Designing a minibinder against a GUN4-like protein

A tryptophan on a loop of the target lies against the binder's first helix, in a site that mixes aromatic side chains with a stretch of acidic ones. The target is a GUN4-like domain-containing protein from Cylindrospermopsis, and the binder is a 69-residue minibinder with three helices.

Target sequence: MSIKQAQEPTSLNVKILEFKIFDKTTGKVYYSGTLYPPINYTKLETLLKAQMFKEADEETDRVMLAVANRQSEGWLREEDAEKFPCKELRTIDNLWLKYSQGKFGISVQQEIYKNLGGTKQFDWNVWRSFGDRVGWRKDDSWLIYSDLNFSLSAPTGHLPVGMGVSGDGIRDSSLLSRHVECNP

Starting binder sequence: MTDEELEALFFMFLWRAERMLRRHGIRPSDKTFRRFLARFRRFLERHGYPPLTEEEERKFRRIFARLLR

This is the structural model for those sequences.
């Protein structure tokens, strides 16, 4: 049985180690897997502590892409959201809660989404109501990112932005649904 | 799909695009819009949504132009 390193560093400056355990004679693969470096949350925490919420939201997006190994693609796929590691979701959520006096966080958004009738199956009316409630919409229109409110004066659940949507699809799953699975 | 639903999808892609541009220090431009729109068109195709009309593309270009301010 042999182990060999199969993965070069990605364009994200993160070394990803892929390995296989296989029979050298036949080439039969018995096991394969991936080793990822630990995710560093120091920058996110520093930004949140400083109340730099726009930068913290950008760092949250970067960290989530790194956790899912999607930094080169630039967004999560539906399967990435469905299997997003619970430890990392809780870590991100706890940081937002801690430095926003409980006002922001994935768990805050999940509670709002659930109370509006949100489920794992996408419903346009629920999503619109969610956007209205958390302040991603104004005057029946969605806001561009730069027009969002990156301060504690924003509505409850305003940040982090876009947690109800994977970049690969809106209708089949979301990180809000994943967070429910992580916190039964 | 309604115009409102399509717009909602567009804004969700726009939020990610704006964060990606900021993260890499890239200013919004006609080139970045064309690349973004090509990605959005591929998403629509992959999920079985109708292709964008010329009117919809013009609308989305106007929305994207707001990032230049």
């Amino acid at each position: 049985m042999s182990i060999k390193q199969a993965q070069e560093p990605t364009s994200l400056n993160v070394k990803i180690l892929e390995f296989k355990i296989f029979d050298k004679t036949t080439g039969k693969v018995y096991y394969s897997g991936t080793l990822y470096p630990p995710i560093n949350y120091t920058k996110l925490e520093t930004l949140l502590k400083a109340q730099m919420f726009k930068e913290a939201d950008e760092e949250t997006d970067r960290v989530m892409l790194a956790v899912a190994n999607r930094q080169s693609e630039g967004w999560l796929r539906e399967e990435d959201a469905e299997k997003f590691p619970c430890k990392e979701l809780r870590t991100i959520d706890n940081l937002w809660l801690k430095y926003s006096q409980g006002k922001f966080g994935i768990s805050v958004q999940q509670e709002i989404y659930k109370n509006l009738g949100g489920t794992k199956q996408f419903d346009w009316n629920v999503w619109r109501s969610f956007g209205d409630r958390v302040g991603w919409r104004k005057d029946d229109s969605w806001l561009i990112y730069s027009d969002l409110n990156f301060s504690l004066s924003a509505p409850t659940g305003h940040l982090p932005v876009g947690m109800g949507v994977s970049g690969d699809g809106i209708r089949d799953s979301s990180l809000l649904s994943r967070h429910v699975e992580c916190n039964p | 799909m309604t115009d409102e639903e399509l717009e909602a999808l567009f804004f969700m892609f726009l939020w990610r695009a704006e964060r990606m541009l900021r993260r890499h220090g890239i200013r919004p431009s006609d080139k970045t819009f064309r690349r973004f729109l090509a990605r959005f068109r591929r998403f629509l195709e992959r999920h079985g949504y109708p292709p964008l009309t010329e009117e919809e593309e013009r609308k989305f270009r106007r929305i994207f132009a707001r990032l230049l301010r």

All structures and binding changes here are computed rather than measured, reflecting how a structure prediction model rates each variant's interface. Each design makes replacements in the parent sequence, meaning the best binder so far, and is compared with it.

1. What does H24Y do in the binder's first helix? Predicted binding is essentially unchanged, and the parent sequence stays. Binder His24 has no stable contact with the target, and tyrosine only grazes target Gln71, so the larger ring seems to find little to hold.

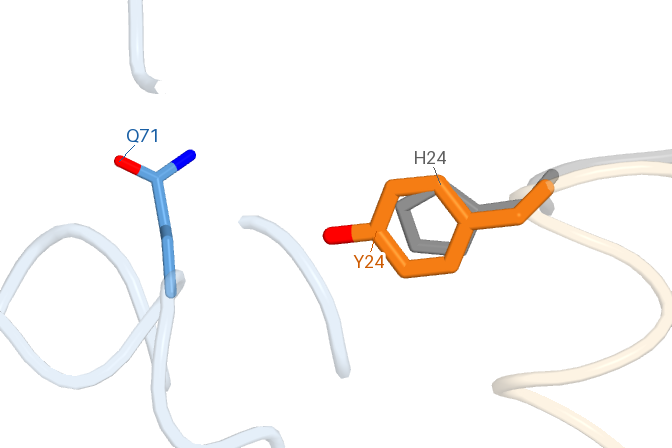
The H24Y replacement beside target Gln71, with the old side chain in gray, the new one in orange and the target in blue. In every panel, a dashed line is a polar contact in that particular model; only those that persist from model to model count as bonds in the text.

2. How do E5R, R16H and L67H act together? The predicted effect is strongly negative, and none is kept. Binder positions 5 and 67 still rest against target Trp124 and Ile144, respectively, although binder Arg66 loses its own contact with Ile144. Histidine at 16 keeps target Trp75 and adds a hydrogen bond to the backbone of target Gly74, but gives up arginine's salt bridge to target Asp61. A shorter, mostly neutral side chain is a plausible liability beside that acid, though the replacements cannot be separated here.

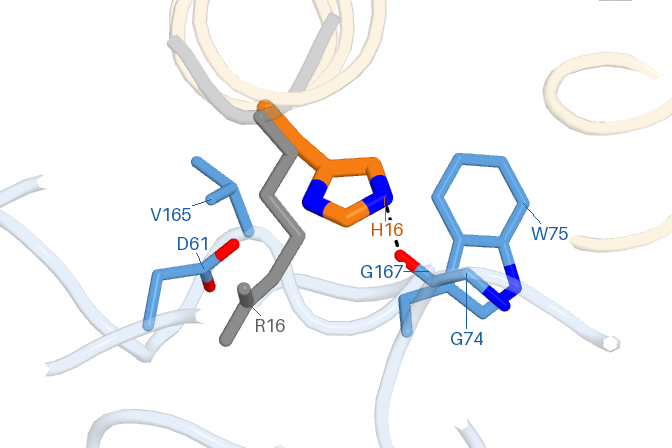
The R16H replacement with target Asp61, Gly74, Trp75, Val165 and Gly167.

3. What follows from combining A8G, M20Q and F60Y? Predicted binding is weaker, so the parent sequence stands. Binder Ala8 nestles against target Trp124 and Trp142, which glycine hardly reaches. Binder Gln20 makes fuller contact with target Gly74 than methionine does, and position 60 has no lasting target contact either way. Losing a methyl group and loosening the helix could explain the decline, but A8G is not tested alone.

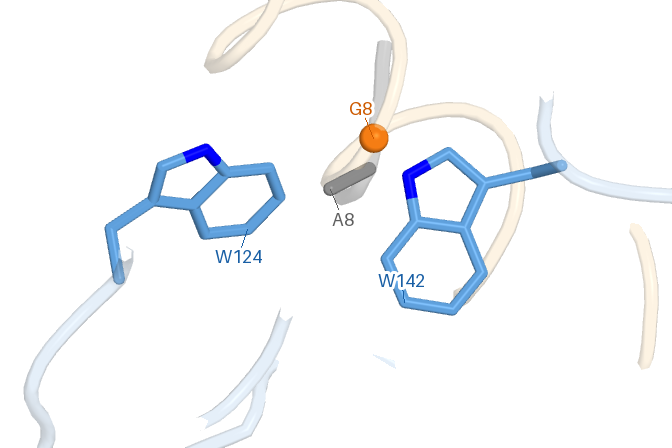
The A8G replacement with target Trp124 and Trp142.

4. How does the binder respond to A8S, F43H and Y49H? Predicted binding is stronger, and all three enter the parent sequence. Binder Ser8 preserves alanine's packing against target Trp124 and Trp142 and adds a hydrogen bond to the latter. In the second helix, binder His43 gives up phenylalanine's contacts with target Asp168 and Gly169 and just brushes target Arg171. Binder position 49 loses a faint contact with target Ile170. The new hydrogen bond is an appealing explanation, but the gain belongs to the group.

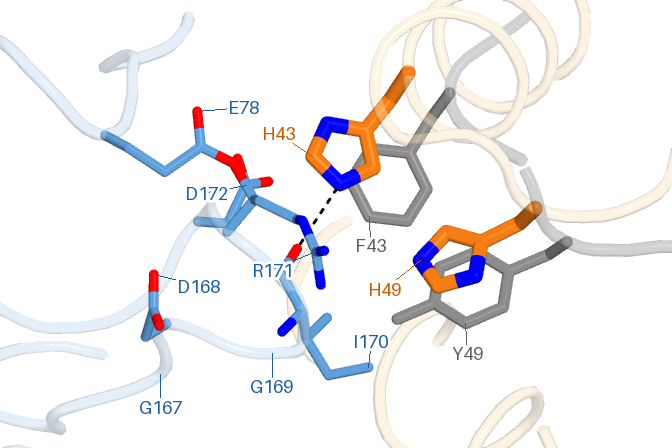
The F43H and Y49H replacements, with target residues including Asp168, Gly169, Ile170 and Arg171.

5. What happens with W15Q, midway along the first helix? Predicted binding becomes much weaker, and the replacement is dropped. Binder Trp15 fits among target Trp136, Trp142, Ile144, Tyr145, Val161 and Gly162 while hydrogen bonding to the backbone of target Leu143. Glutamine keeps that bond but loses the packing. This suggests that the broad indole ring, filling a largely hydrophobic pocket, supplies most of the position's value.

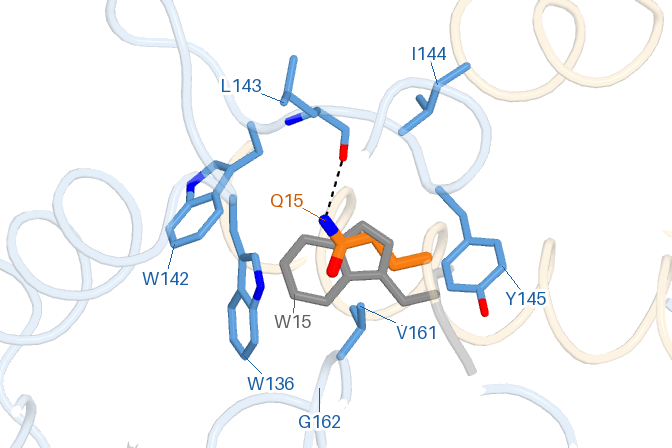
The W15Q replacement, with target residues including Trp136, Trp142, Leu143, Ile144 and Tyr145.

6. What is the effect of R66A in the third helix? The predicted effect is negative, so arginine stays. Binder Arg66 lies against target Ile144, whereas alanine scarcely touches it. Arginine has a long hydrocarbon stem beneath its charged tip, and that reach is probably what alanine lacks.

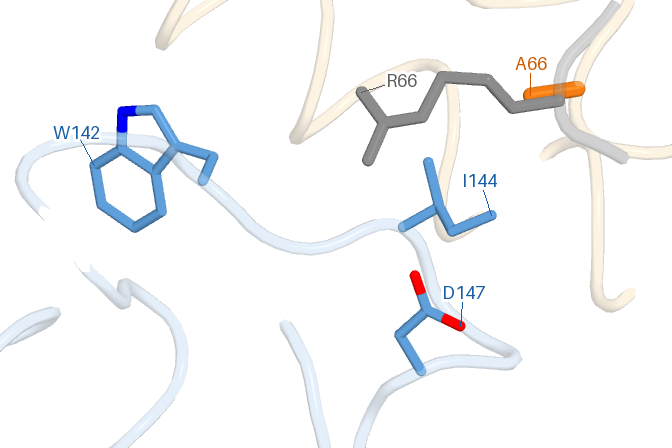
The R66A replacement with target Trp142, Ile144 and Asp147.

7. Where does L21M leave the design? It gives stronger predicted binding and joins the parent sequence. Neither leucine nor methionine contacts the target steadily, so direct contacts do not explain the gain. Elsewhere, binder His43 acquires a hydrogen bond to the backbone of target Gly167, which may reflect a small shift in how the binder's helices sit.

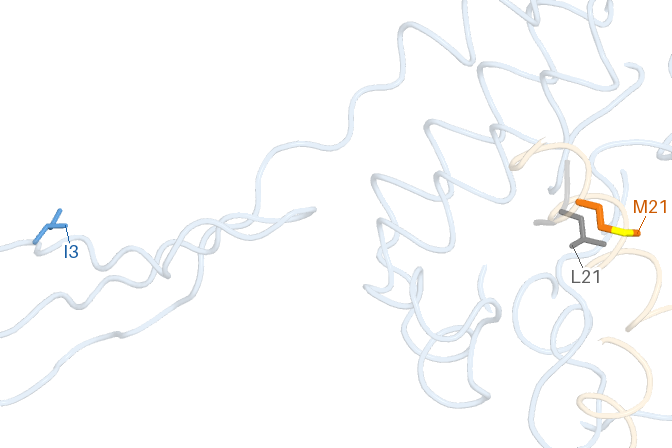
The L21M replacement with target Ile3.

8. What comes of E4Y, near the binder's amino terminus? The predicted effect is neutral, and glutamate is retained. Binder Glu4 forms a salt bridge with target Arg128. Tyrosine instead lies against target Trp124, Arg128 and Trp142 and hydrogen bonds to the backbone of the first two. The new interactions may simply offset the lost charge pair, so more contacts need not mean stronger predicted binding.

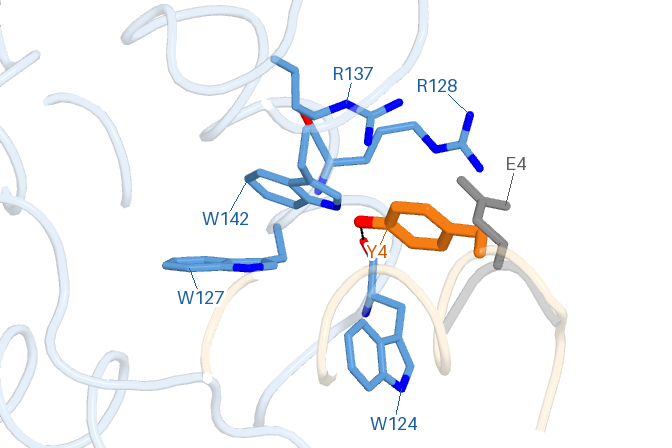
The E4Y replacement, with target residues including Trp124, Arg128 and Trp142.

9. How does E5D, which shortens an acidic side chain, fare? Its predicted effect is positive, and it is carried forward. Binder Asp5 keeps glutamate's contact with target Trp124 and adds a salt bridge to target Arg128. Binder Ser8 also gains a hydrogen bond to that arginine, and binder Leu9 settles against Trp124. The shorter side chain apparently places its charge where it can help organize a small polar network.

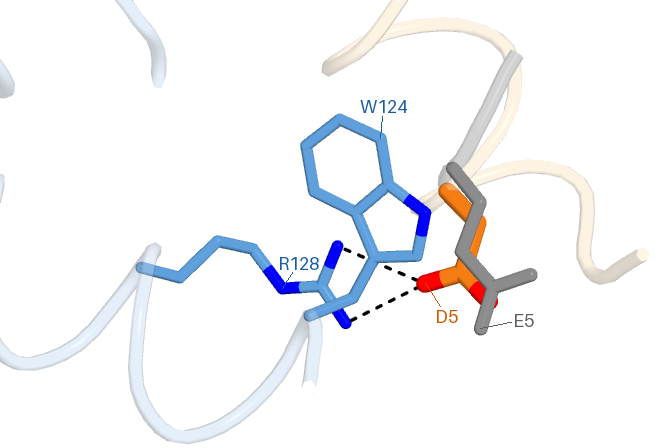
The E5D replacement with target Trp124 and Arg128.

10. What do F11L, R66F and R69Y do in combination? Predicted binding is far weaker, and all are discarded. Binder Phe11 spans target Trp142, Leu143 and Ile144, but leucine reaches only the tryptophan. The aromatic residues at binder positions 66 and 69 find no stable partner, forfeiting both arginines' salt bridges to target Asp147 and the packing of Arg66 against target Ile144. These losses fall along one stretch of the target and may compound, though their individual shares are unknown.

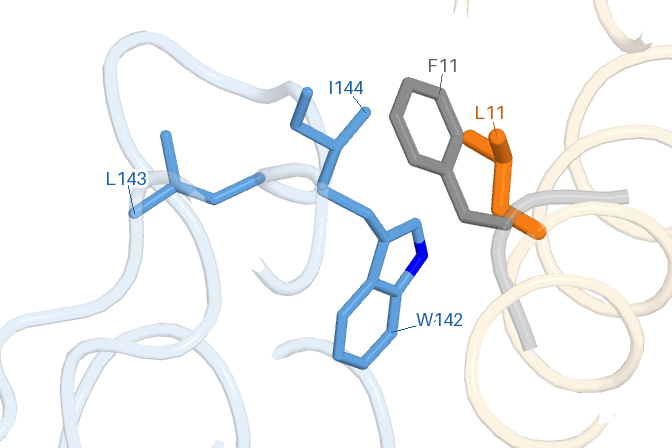
The F11L replacement with target Trp142, Leu143 and Ile144.

11. What results from S8D? The predicted effect is negative, and serine remains. Aspartate keeps the packing against target Trp124 and Trp142 and the hydrogen bond to Trp142, while trading serine's hydrogen bond to target Arg128 for a salt bridge. These contacts alone do not explain the decline. Possibly, stripping water from a carboxylate beside aromatic rings, close to binder Glu4 and Asp5, costs more than the bridge returns.

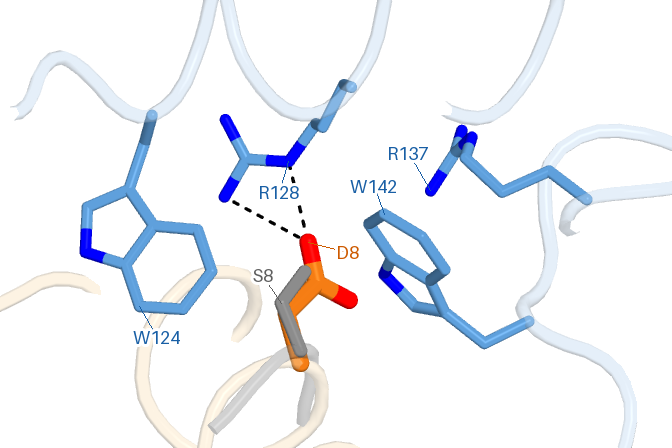
The S8D replacement with target Trp124, Arg128, Arg137 and Trp142.

12. How does a design with S8A, W15H and R16P compare? It has much weaker predicted binding and is set aside. Binder Ala8 cannot make serine's hydrogen bonds to target Arg128 and Trp142. Binder His15 keeps the bond to the backbone of target Leu143 and some packing, but no longer reaches target Trp136, Trp142 or Leu148. Binder Pro16 retains only target Trp75, losing the salt bridge to target Asp61 and the bonds to the target backbone at Gly74 and Met163. Proline also tends to disrupt helices, so any of the replacements could contribute.

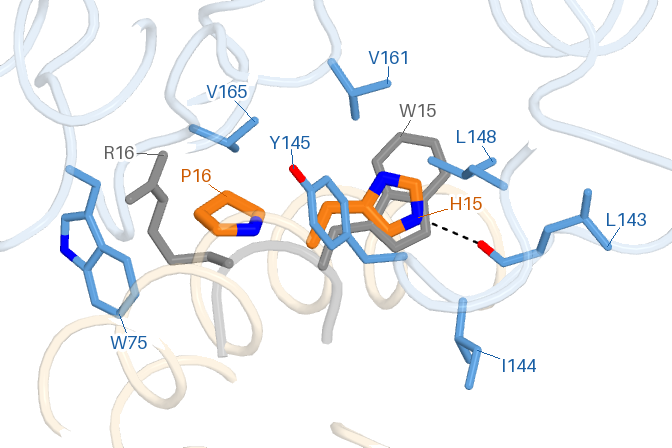
The W15H and R16P replacements, with target residues including Trp75, Leu143, Ile144, Tyr145 and Val161.

13. What does the shorter acid do in E4D? Predicted binding stays about level, and the parent sequence keeps glutamate. The packing and salt bridge with target Arg128 give way to a hydrogen bond from the backbone of binder Asp4. Because binder Asp5 also pairs with that arginine, the bridge from position 4 may be dispensable.

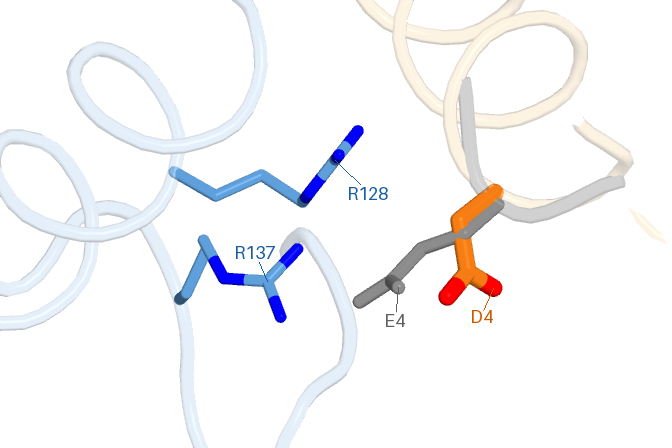
The E4D replacement with target Arg128 and Arg137.

14. How does R66Q affect the interface? There is no appreciable predicted effect, and the replacement is not adopted. Glutamine loses the salt bridge that arginine makes to target Asp147 in this parent sequence, yet still lies against target Ile144. Taken with R66A, this suggests that reaching the isoleucine matters more here than carrying a charge.

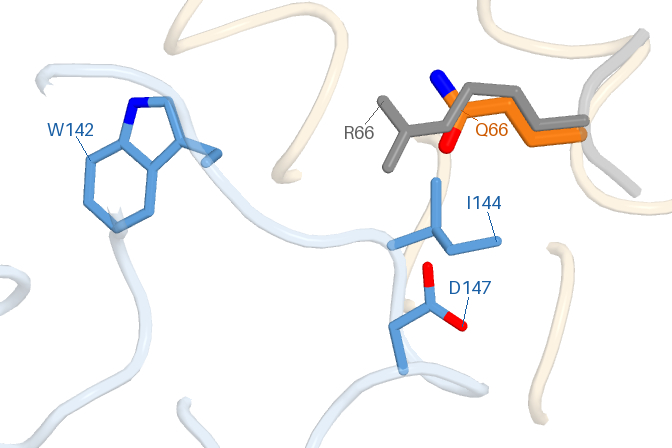
The R66Q replacement with target Trp142, Ile144 and Asp147.

15. What does H24Y do in the present parent sequence? Predicted binding is again about the same, so histidine stays. Neither side chain holds a contact with the target, consistent with a position outside the working interface.

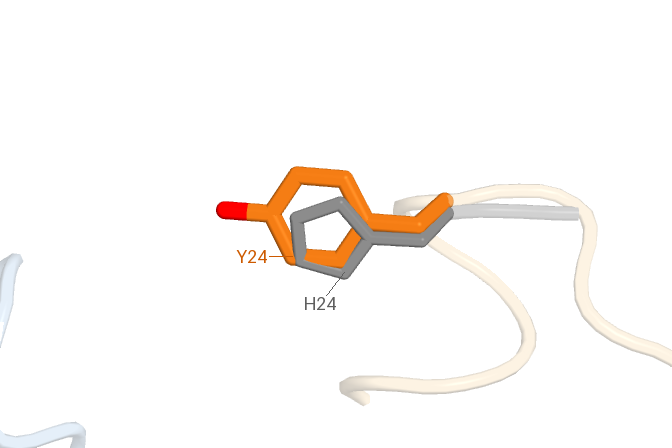
The H24Y replacement, with no target residue near enough to be drawn.

The best design overall is design 9, which carries E5D, A8S, L21M, F43H and Y49H. Its predicted binding is much stronger than that of the starting binder, and its interface is modelled with confidence.

Final binder sequence: MTDEDLESLFFMFLWRAERMMRRHGIRPSDKTFRRFLARFRRHLERHGHPPLTEEEERKFRRIFARLLR

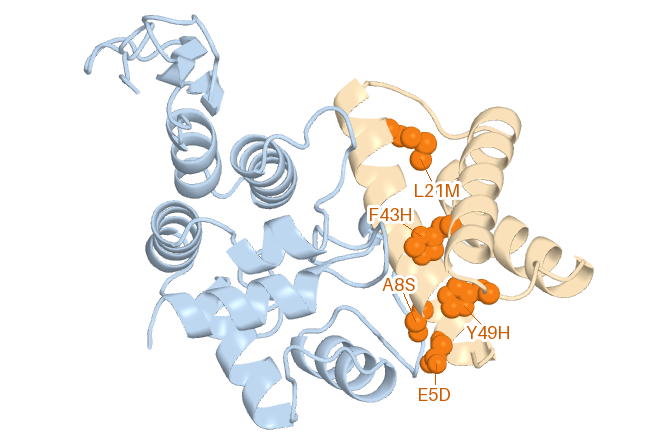
The whole final complex, with the target in pale blue, the binder in pale orange and the side chains that differ from the start as orange spheres.

The predictions favor a binder whose first helix lays large hydrophobic side chains against the target's aromatic surface. Binder Trp15 has the clearest support, with Phe11 and Met12 packing nearby. Around target Trp124, Arg128 and Trp142, they favor aspartate at binder position 5 and a small, neutral residue at 8, where serine can also hydrogen bond. Binder Arg16, Arg19, Arg22 and Arg23 pair with the target's acidic helix around Asp57, Glu58 and Asp61, although none is tested alone. Binder position 66 appears to need enough length to reach target Ile144, and methionine is preferred to leucine at 21 for reasons that remain unclear.

Binder positions 4 and 24 tolerate the replacements tried. The predictions argue against shrinking Trp15, cutting position 66 back to alanine or placing aspartate at 8. Less certainly, because they appear only in combinations, they also disfavor glycine at 8, leucine at 11, histidine or proline at 16, and aromatic residues at 66 and 69.